Substitutions in a nanobody designed against a PucR helix-turn-helix domain

The target is a PucR C-terminal helix-turn-helix domain-containing protein from Actinomycetes.

Target sequence: MALVRHREGGIAGLVAPAEADAHARELLGPLGGSAPLTETLRTWLSLHGSWDRTAAALSVHRNTVRQRITRCATLLDADLDDPDVRMELWFALGRTDPPG

Starting nanobody, numbered sequentially along the chain: QVQLVESGGGLVQAGDSLTLSCAASGRTSSIKKMGWFRQHPGKEREFVASIIVRGGSTYYADSVKGRFTISRDDVKNMVYLQMNSLKPEDTAVYYCAATAVSIDSNDPGDFGYWGQGTQVTVSS

The predicted pose of the binder on its target:
């Protein structure tokens, strides 16, 4: 197929799966496989950085969300307000989702 | 990858002034807010003052308003705390802190980078 269909041909369709998986593992490595940090970061990004909506979605206090996101930013040495950083992290987080 | 080093602490008398300095080094371009916290013996760290890097907005704890002033030198990556009219109850270890996340609140957990602290002792 010379052209990528717009639903199938998103950025994910332009990247070799093994290379994308390896990149995601390297990018997210500093989180040390922490389920609380990873889950909180994914949820916070999906909710456009909303502290209250993220706290509600995770059933934790907003202080817990703030502490976890601050720890993620520190461990990743990342500016979580940068849309390029958010895009990179979102793509990487999609590759680490466990079955079920 | 951000290091914070405080300086300027010491022993002073009530009514004196003192300036604390905090030098930030490393990957400082991601810092969104810097601040000062203090810890009295046997107590938790409490907020003193903060400054938002973009725009320079400042915030103060009620106990220091009108006496303390926080300022920042963008070029040198320095933050200062000018402390005037010092009281014995200002005696504490003062910590410089920074966060790379845009957060409105000033709780210790909102800051990811911390200095080692500098002692300020105010005698009567």
């Amino acid at each position: 197929m010379a052209l990528v269909r717009h639903r199938e041909g998103g950025i994910a369709g332009l990247v070799a799966p093994a290379e994308a998986d390896a990149h995601a593992r390297e990018l997210l490595g500093p989180l040390g496989g922490s389920a609380p940090l990873t889950e909180t970061l994914r949820t916070w990004l999906s909710l456009h950085g909303s502290w209250d909506r993220t706290a509600a979605a995770l059933s934790v206090h907003r202080n817990t969300v703030r502490q976890r996101i601050t720890r993620c930013a520190t461990l990743l040495d990342a500016d979580l307000d940068d849309p390029d950083v958010r895009m990179e992290l979102w793509f990487a987080l999609g590759r680490t989702d466990p079955p079920g | 990858q951000v290091q914070l080093v405080e300086s300027g602490g010491g022993l002073v008398q009530a009514g004196d002034s003192l300036t604390l300095s905090c030098a930030a080094s490393g990957r400082t371009s991601s810092i969104k807010k810097m601040g000062w916290f203090r810890q009295h013996p046997g107590k938790e760290r409490e907020f003193v003052a903060s400054i938002i890097v973009r725009g320079g907005s400042t915030y103060y704890a009620d106990s220091v308003k009108g006496r303390f002033t926080i300022s920042r030198d963008d070029v040198k990556n320095m933050v200062y705390l000018q402390m005037n009219s010092l009281k014995p109850e200002d005696t504490a270890v003062y910590y410089c802190a920074a966060t790379a996340v845009s957060i409105d609140s000033n709780d210790p957990g909102d800051f990811g980078y911390w200095g080692q602290g500098t002692q300020v002792t105010v005698s009567s």

Every structure and binding effect here, however plausible, is a computed prediction and not a measurement.

1. What does A100L do in the nanobody's CDR3 loop? A100 only grazes the target's A78 and D79. The substitution is predicted to strengthen binding, and this variant becomes the incumbent, the design to beat. Leucine extends those light contacts to the target's A73 and D77, but the binder's R27 loses its salt bridge to D77, so the contacts explain little of the gain.

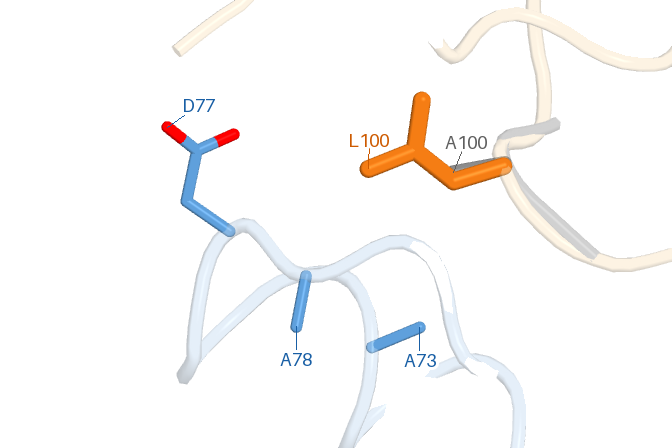
A100L near the target's A73, D77 and A78, with the old side chain gray, the new one orange and target residues blue. These views use one predicted model apiece and draw its polar contacts as dashes; the discussion ignores those that don't recur across predictions.

2. How do L100H and D110T fare together in CDR3? L100 brushes the target's A73 and D77 to D79, while D110 forms a salt bridge with its R66. Predicted affinity is lower, so the incumbent stays. H100 no longer reaches A73, T110 makes only faint contacts, and the binder's S105 and D107 also lose their bonds to R66. Releasing that arginine is a likely cost.

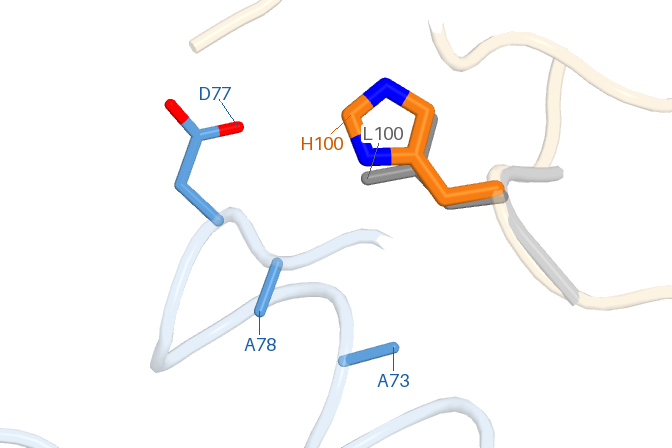
L100H beside the target's A73, D77 and A78.

3. What about S30L and M34V in CDR1, with G55D in CDR2? S30 rests against the target's D79, and the other two have no steady target contact. The variant outperforms in silico and becomes the incumbent, with all three substitutions. L30 lies against both D77 and D79, and the binder's R27 and K32 gain salt bridges to the target's D77 and D81. Leucine may seat CDR1 better on this acidic loop, though V34 and D55, still out of contact, could help indirectly.

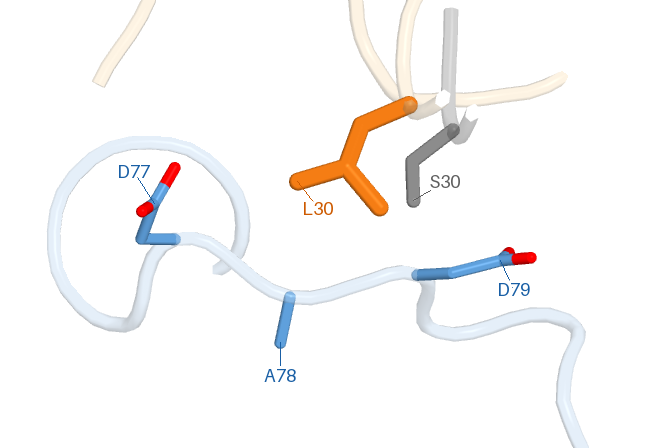
S30L beside the target's D77, A78 and D79.

4. How does CDR3 respond to S105R and G112A? S105 hydrogen-bonds to the target's R66, and G112 skims its T70 and T74. The pair is predicted to weaken binding sharply and is dropped. A112 keeps the same light contacts, while R105 presses against the target's R62 and R66. Repulsion among the three arginines is the likeliest explanation, although the binder's Q1, R27 and Y113 lose contacts too.

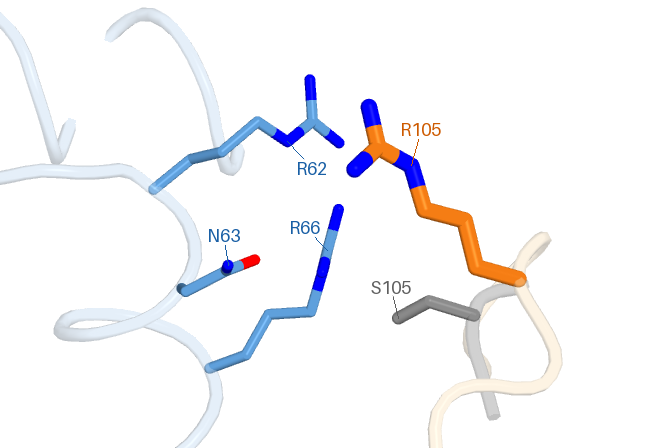
S105R with the target's R62, N63 and R66.

5. What happens with R27K in CDR1 plus G109T and D110W in CDR3? R27 holds the target's D77 by a salt bridge and a backbone hydrogen bond, G109 grazes its Q67 and T70, and D110 pairs with its R66. This variant underperforms in silico and is set aside. The pose shifts: K27 bonds to the target's T74 backbone, the T109 backbone bonds to R66, and W110 lies against the target's W51, R62 and R66. These contacts apparently fail to repay two lost salt bridges.

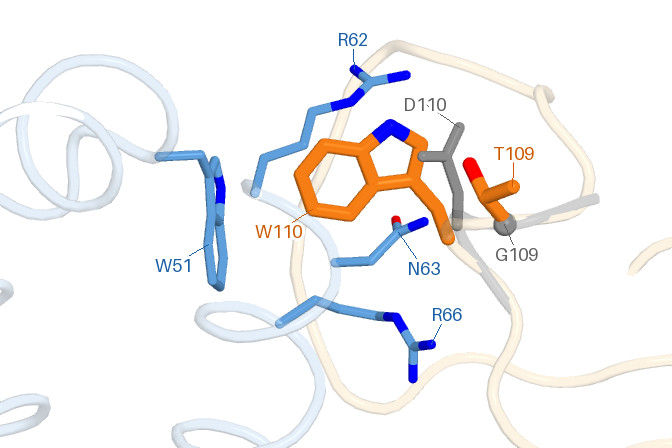
D110W and G109T near the target's W51, R62, N63 and R66, with the old binder laid onto the new pose.

6. What comes of L100S and S105W, both in CDR3? L100 now sits against the target's A73, and S105 hydrogen-bonds to its R66. Predicted affinity is higher, and both substitutions enter the incumbent. S100 makes only light contacts, whereas W105 nestles against the target's W51, R62 and R66. A broad aromatic ring suits a tryptophan and the flat, charged ends of arginines, so W105 plausibly drives the gain, though its share cannot be separated from that of S100.

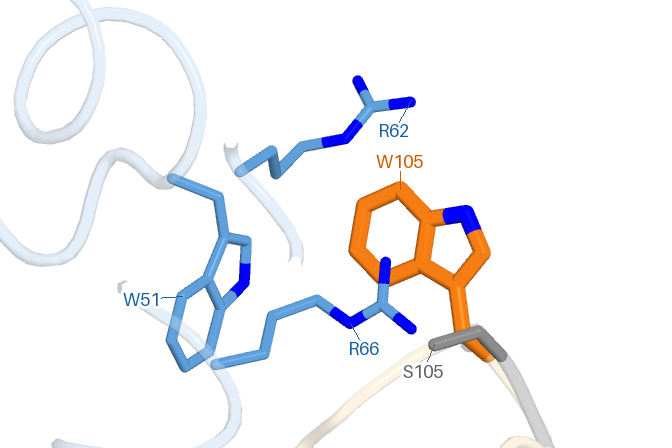
S105W with the target's W51, R62 and R66.

7. What is the effect of L30E alone? In the incumbent, this CDR1 leucine lies along the target's D77, A78 and D79. The variant underperforms badly in silico and is discarded. The model cannot place it on the target with confidence, so there are no new contacts to read. Glutamate probably both sacrifices hydrophobic contact and brings negative charge up against two aspartates.

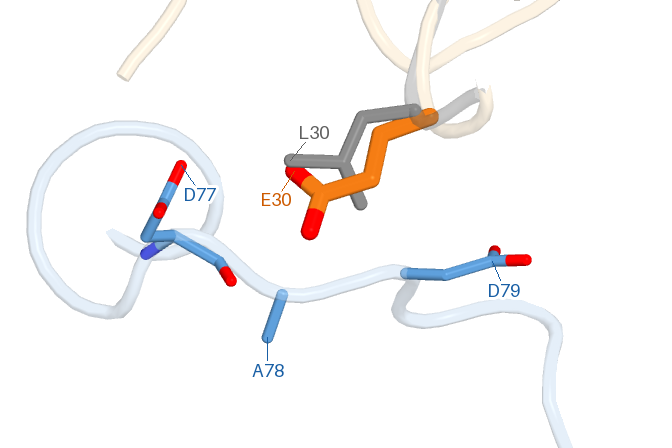
L30E by the target's D77, A78 and D79, with the variant laid onto the earlier design's pose.

8. What if L30S and W105S restore two starting serines? L30 covers the target's D77 to D79, and W105 covers its W51, R62 and R66. Predicted affinity is far lower, and the incumbent keeps both residues. S30 retains only D79, and S105 only a hydrogen bond to R66. The large side chains seem to matter for the surface they bury, though this double reversal cannot say which matters more.

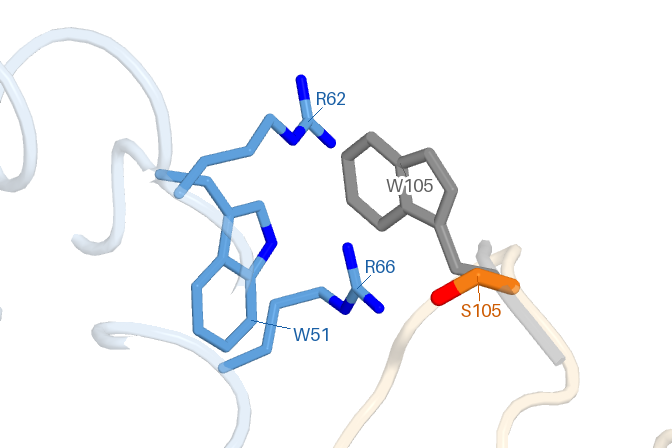
W105S with the target's W51, R62 and R66.

9. How much does F111G change? This CDR3 phenylalanine makes only a glancing contact with the target's T70. The substitution is predicted to weaken binding greatly and is not kept. No reliable pose emerges, and so slight a contact hardly explains the loss. The ring may support CDR3 from within, while glycine would leave a gap and loosen the backbone.

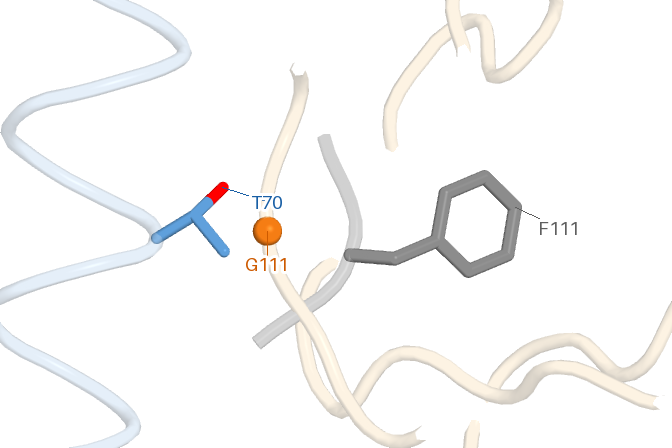
F111G near the target's T70.

10. How does K32Y in CDR1 combine with F111L and Y113R in CDR3? K32 forms salt bridges with the target's D79 and D81, F111 grazes its T70, and Y113 leans on its T74 while hydrogen-bonding to its D77. The incumbent stands, as predicted affinity is much lower. The variant's placement is uncertain. Tyrosine cannot replace lysine's charge, and two aromatic rings leave CDR3, so any of the three could be responsible.

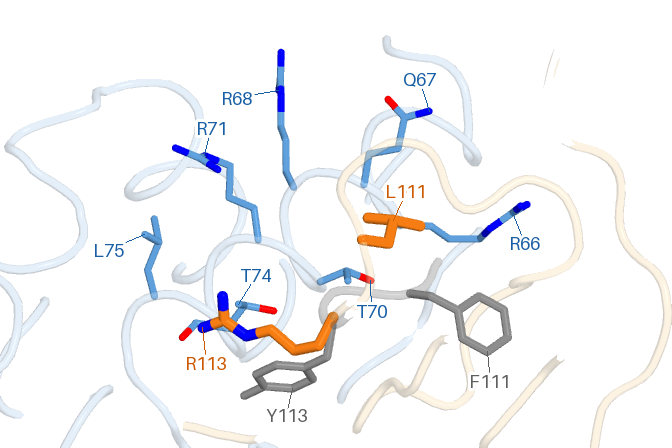
Y113R and F111L near the target's R66, T70, R71 and T74, with the variant laid onto the earlier design's pose.

11. What do R27Y and L30Q do to CDR1? R27 grips the target's D77 through its charge and a backbone hydrogen bond, and L30 rests along D77 to D79. In silico the variant underperforms by a wide margin, and it goes no further. Y27 hardly reaches D77, while Q30 hydrogen-bonds to D77 and the backbone of A78 and D79. Exposed hydrogen bonds compete with water, and these probably cannot replace a salt bridge and leucine's hydrophobic contact.

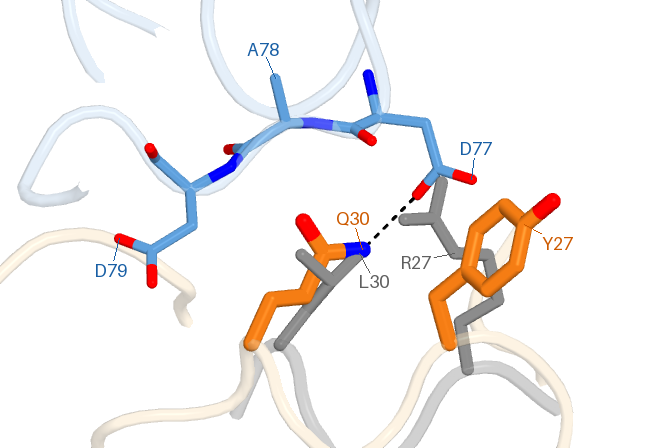
L30Q and R27Y beside the target's D77, A78 and D79.

12. What follows from lengthening two CDR3 side chains with S102N and D110E? S102 hydrogen-bonds to the target's D81, and D110 pairs with its R66. The combination is predicted to weaken binding markedly, leaving the incumbent in place. N102 keeps its hydrogen bond, but E110 touches R66 without a salt bridge. The binder's D107 loses its bridge too, and W105 slips off the target's W51 and R62. Reach appears to matter here as well as charge.

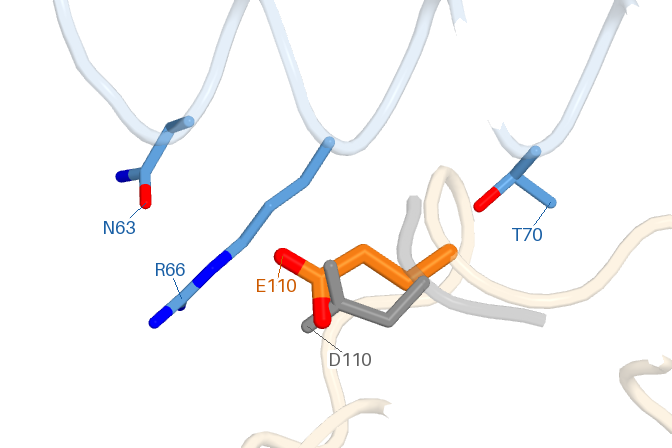
D110E with the target's N63, R66 and T70.

13. What does D107N do on its own? D107, in CDR3, makes the other salt bridge to the target's R66. Predicted affinity is far lower, so aspartate stays. N107 merely brushes the target's N63 and R66, and the binder's W105 loses contact with the target's W51. Asparagine is nearly the same size as aspartate, which points to the missing charge as the cause.

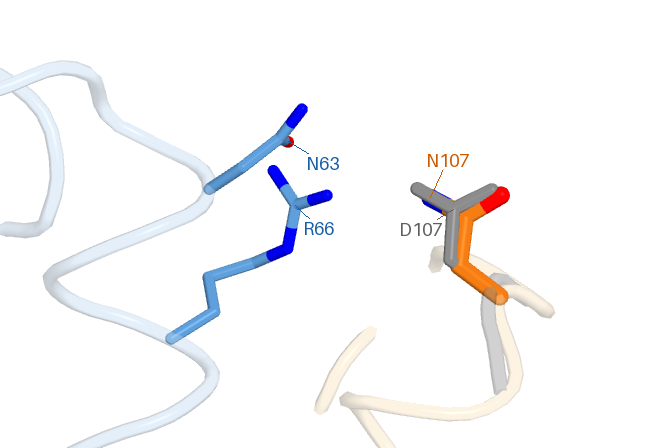
D107N with the target's N63 and R66.

14. Where do S100A, S102G and D107E take CDR3? S100 skims the target's A73, A78 and D79, S102 hydrogen-bonds to its D81, and D107 pairs with its R66. The variant underperforms heavily in silico, and none of the three is kept. A100 loses A73, G102 has no hydroxyl to offer D81, and E107 only grazes R66 despite its charge. The two lost polar bonds are plausible causes.

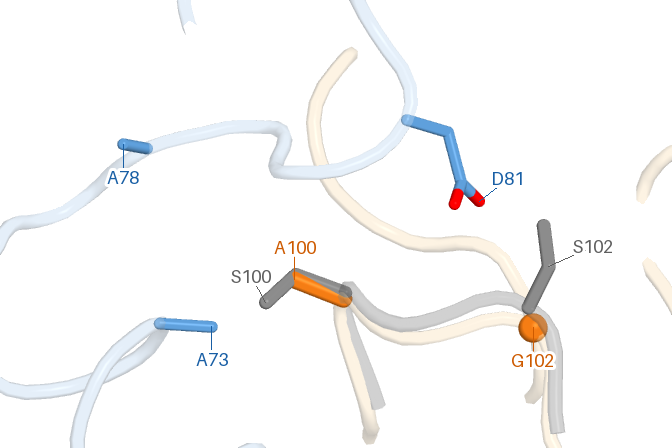
S102G and S100A near the target's A73, A78 and D81.

15. What does D110H do by itself? The CDR3 aspartate is salt-bridged to the target's R66. Histidine is predicted to weaken binding severely and is rejected. The model finds no dependable pose. A bulkier, mostly neutral ring cannot form that bridge, and with glutamate's earlier failure to form it, this suggests a need for a short acidic side chain.

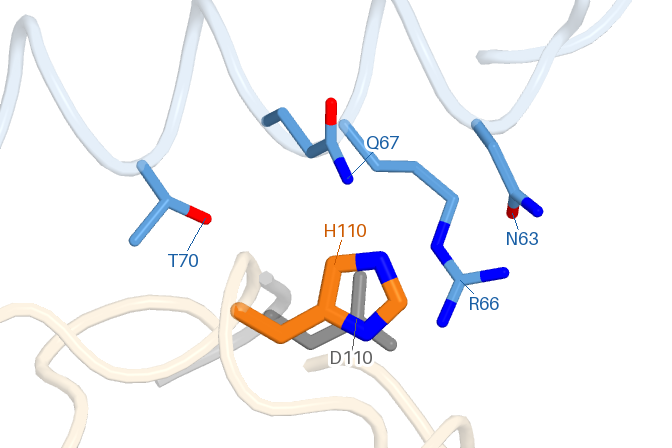
D110H near the target's N63, R66, Q67 and T70.

16. How do T99D, S102F and D110N play out in CDR3? T99 lightly touches the target's T70, S102 bonds to its D81, and D110 pairs with its R66. Predicted affinity is much lower, and the incumbent holds. With no trustworthy pose, the cause is unclear. F102 lacks serine's hydroxyl, N110 lacks aspartate's charge, and D99 adds a charge at the base of the loop.

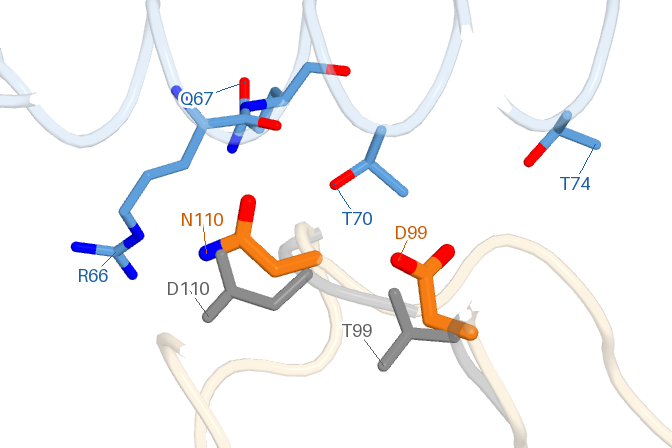
D110N and T99D near the target's R66, Q67, T70 and T74, with the variant laid onto the earlier design's pose.

17. What does trimming one carbon with I103V do? This CDR3 isoleucine sits against the target's W51 and R66. Predicted affinity is essentially unchanged, and the incumbent keeps isoleucine. V103 loses R66 but still meets W51, suggesting that contact with the tryptophan is the more useful part of this residue's role.

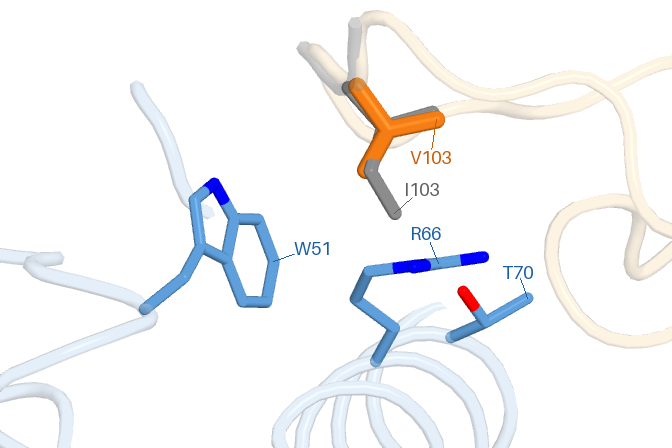
I103V with the target's W51, R66 and T70.

18. What results from W105S with G109K in CDR3? W105 spans the target's W51, R62 and R66, while G109 skims its R66, Q67 and T70. The variant underperforms greatly in silico and is not adopted. S105 hydrogen-bonds to R66, K109 rests on Q67, and the binder's D107 loses its salt bridge. Removing the ring and adding positive charge near R66 could both contribute.

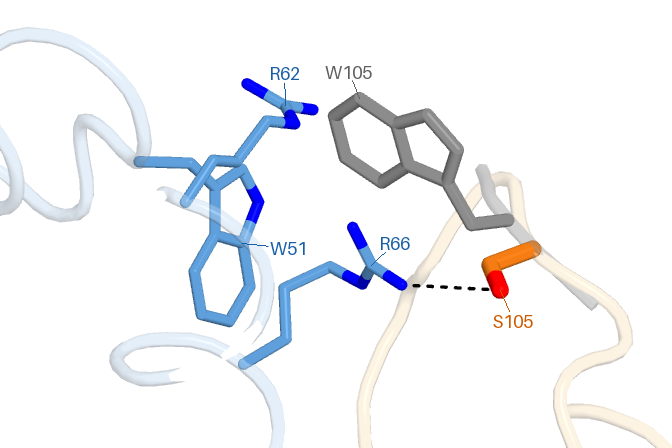
W105S shown against the target's W51, R62 and R66.

The best design overall is variant 6, which differs from the start by S30L, M34V, G55D, A100S and S105W. Its predicted affinity is far higher than the starting nanobody's, and its modelled interface is moderately confident.

Final sequence: QVQLVESGGGLVQAGDSLTLSCAASGRTSLIKKVGWFRQHPGKEREFVASIIVRDGSTYYADSVKGRFTISRDDVKNMVYLQMNSLKPEDTAVYYCAATSVSIDWNDPGDFGYWGQGTQVTVSS

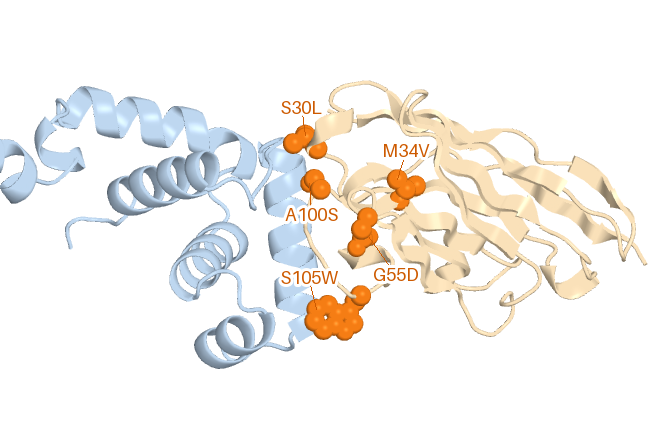
The whole final complex, with the target pale blue, the binder pale orange and side chains that differ from the start as orange spheres.

The predictions favor a binder that serves two patches of this target. At the helical patch of W51, R62 and R66, they favor aspartates at binder positions 107 and 110 to pair with R66, and tryptophan at 105 to lie across all three residues. The binder's V101 and I103 add hydrophobic contact with W51, and valine serves about as well at 103.

At the target's acidic loop, from D77 to D81, the favored design has arginine at 27 and lysine at 32 for salt bridges, leucine at 30 along the loop, and serine at 102 bonding to D81. The binder's Y113 and Q1 backbone add hydrogen bonds to D77. F111 is worth keeping, probably for the shape of CDR3, while the evidence at 34, 55 and 100 is inconclusive.

The predictions argue against acidic residues facing the acidic loop, basic residues beside R62 and R66, neutralizing or lengthening the two aspartates, and trading L30 or W105 for polar side chains. Several of these preferences rest on combined substitutions, and the clearest single-substitution evidence is at 30, 107, 110 and 111.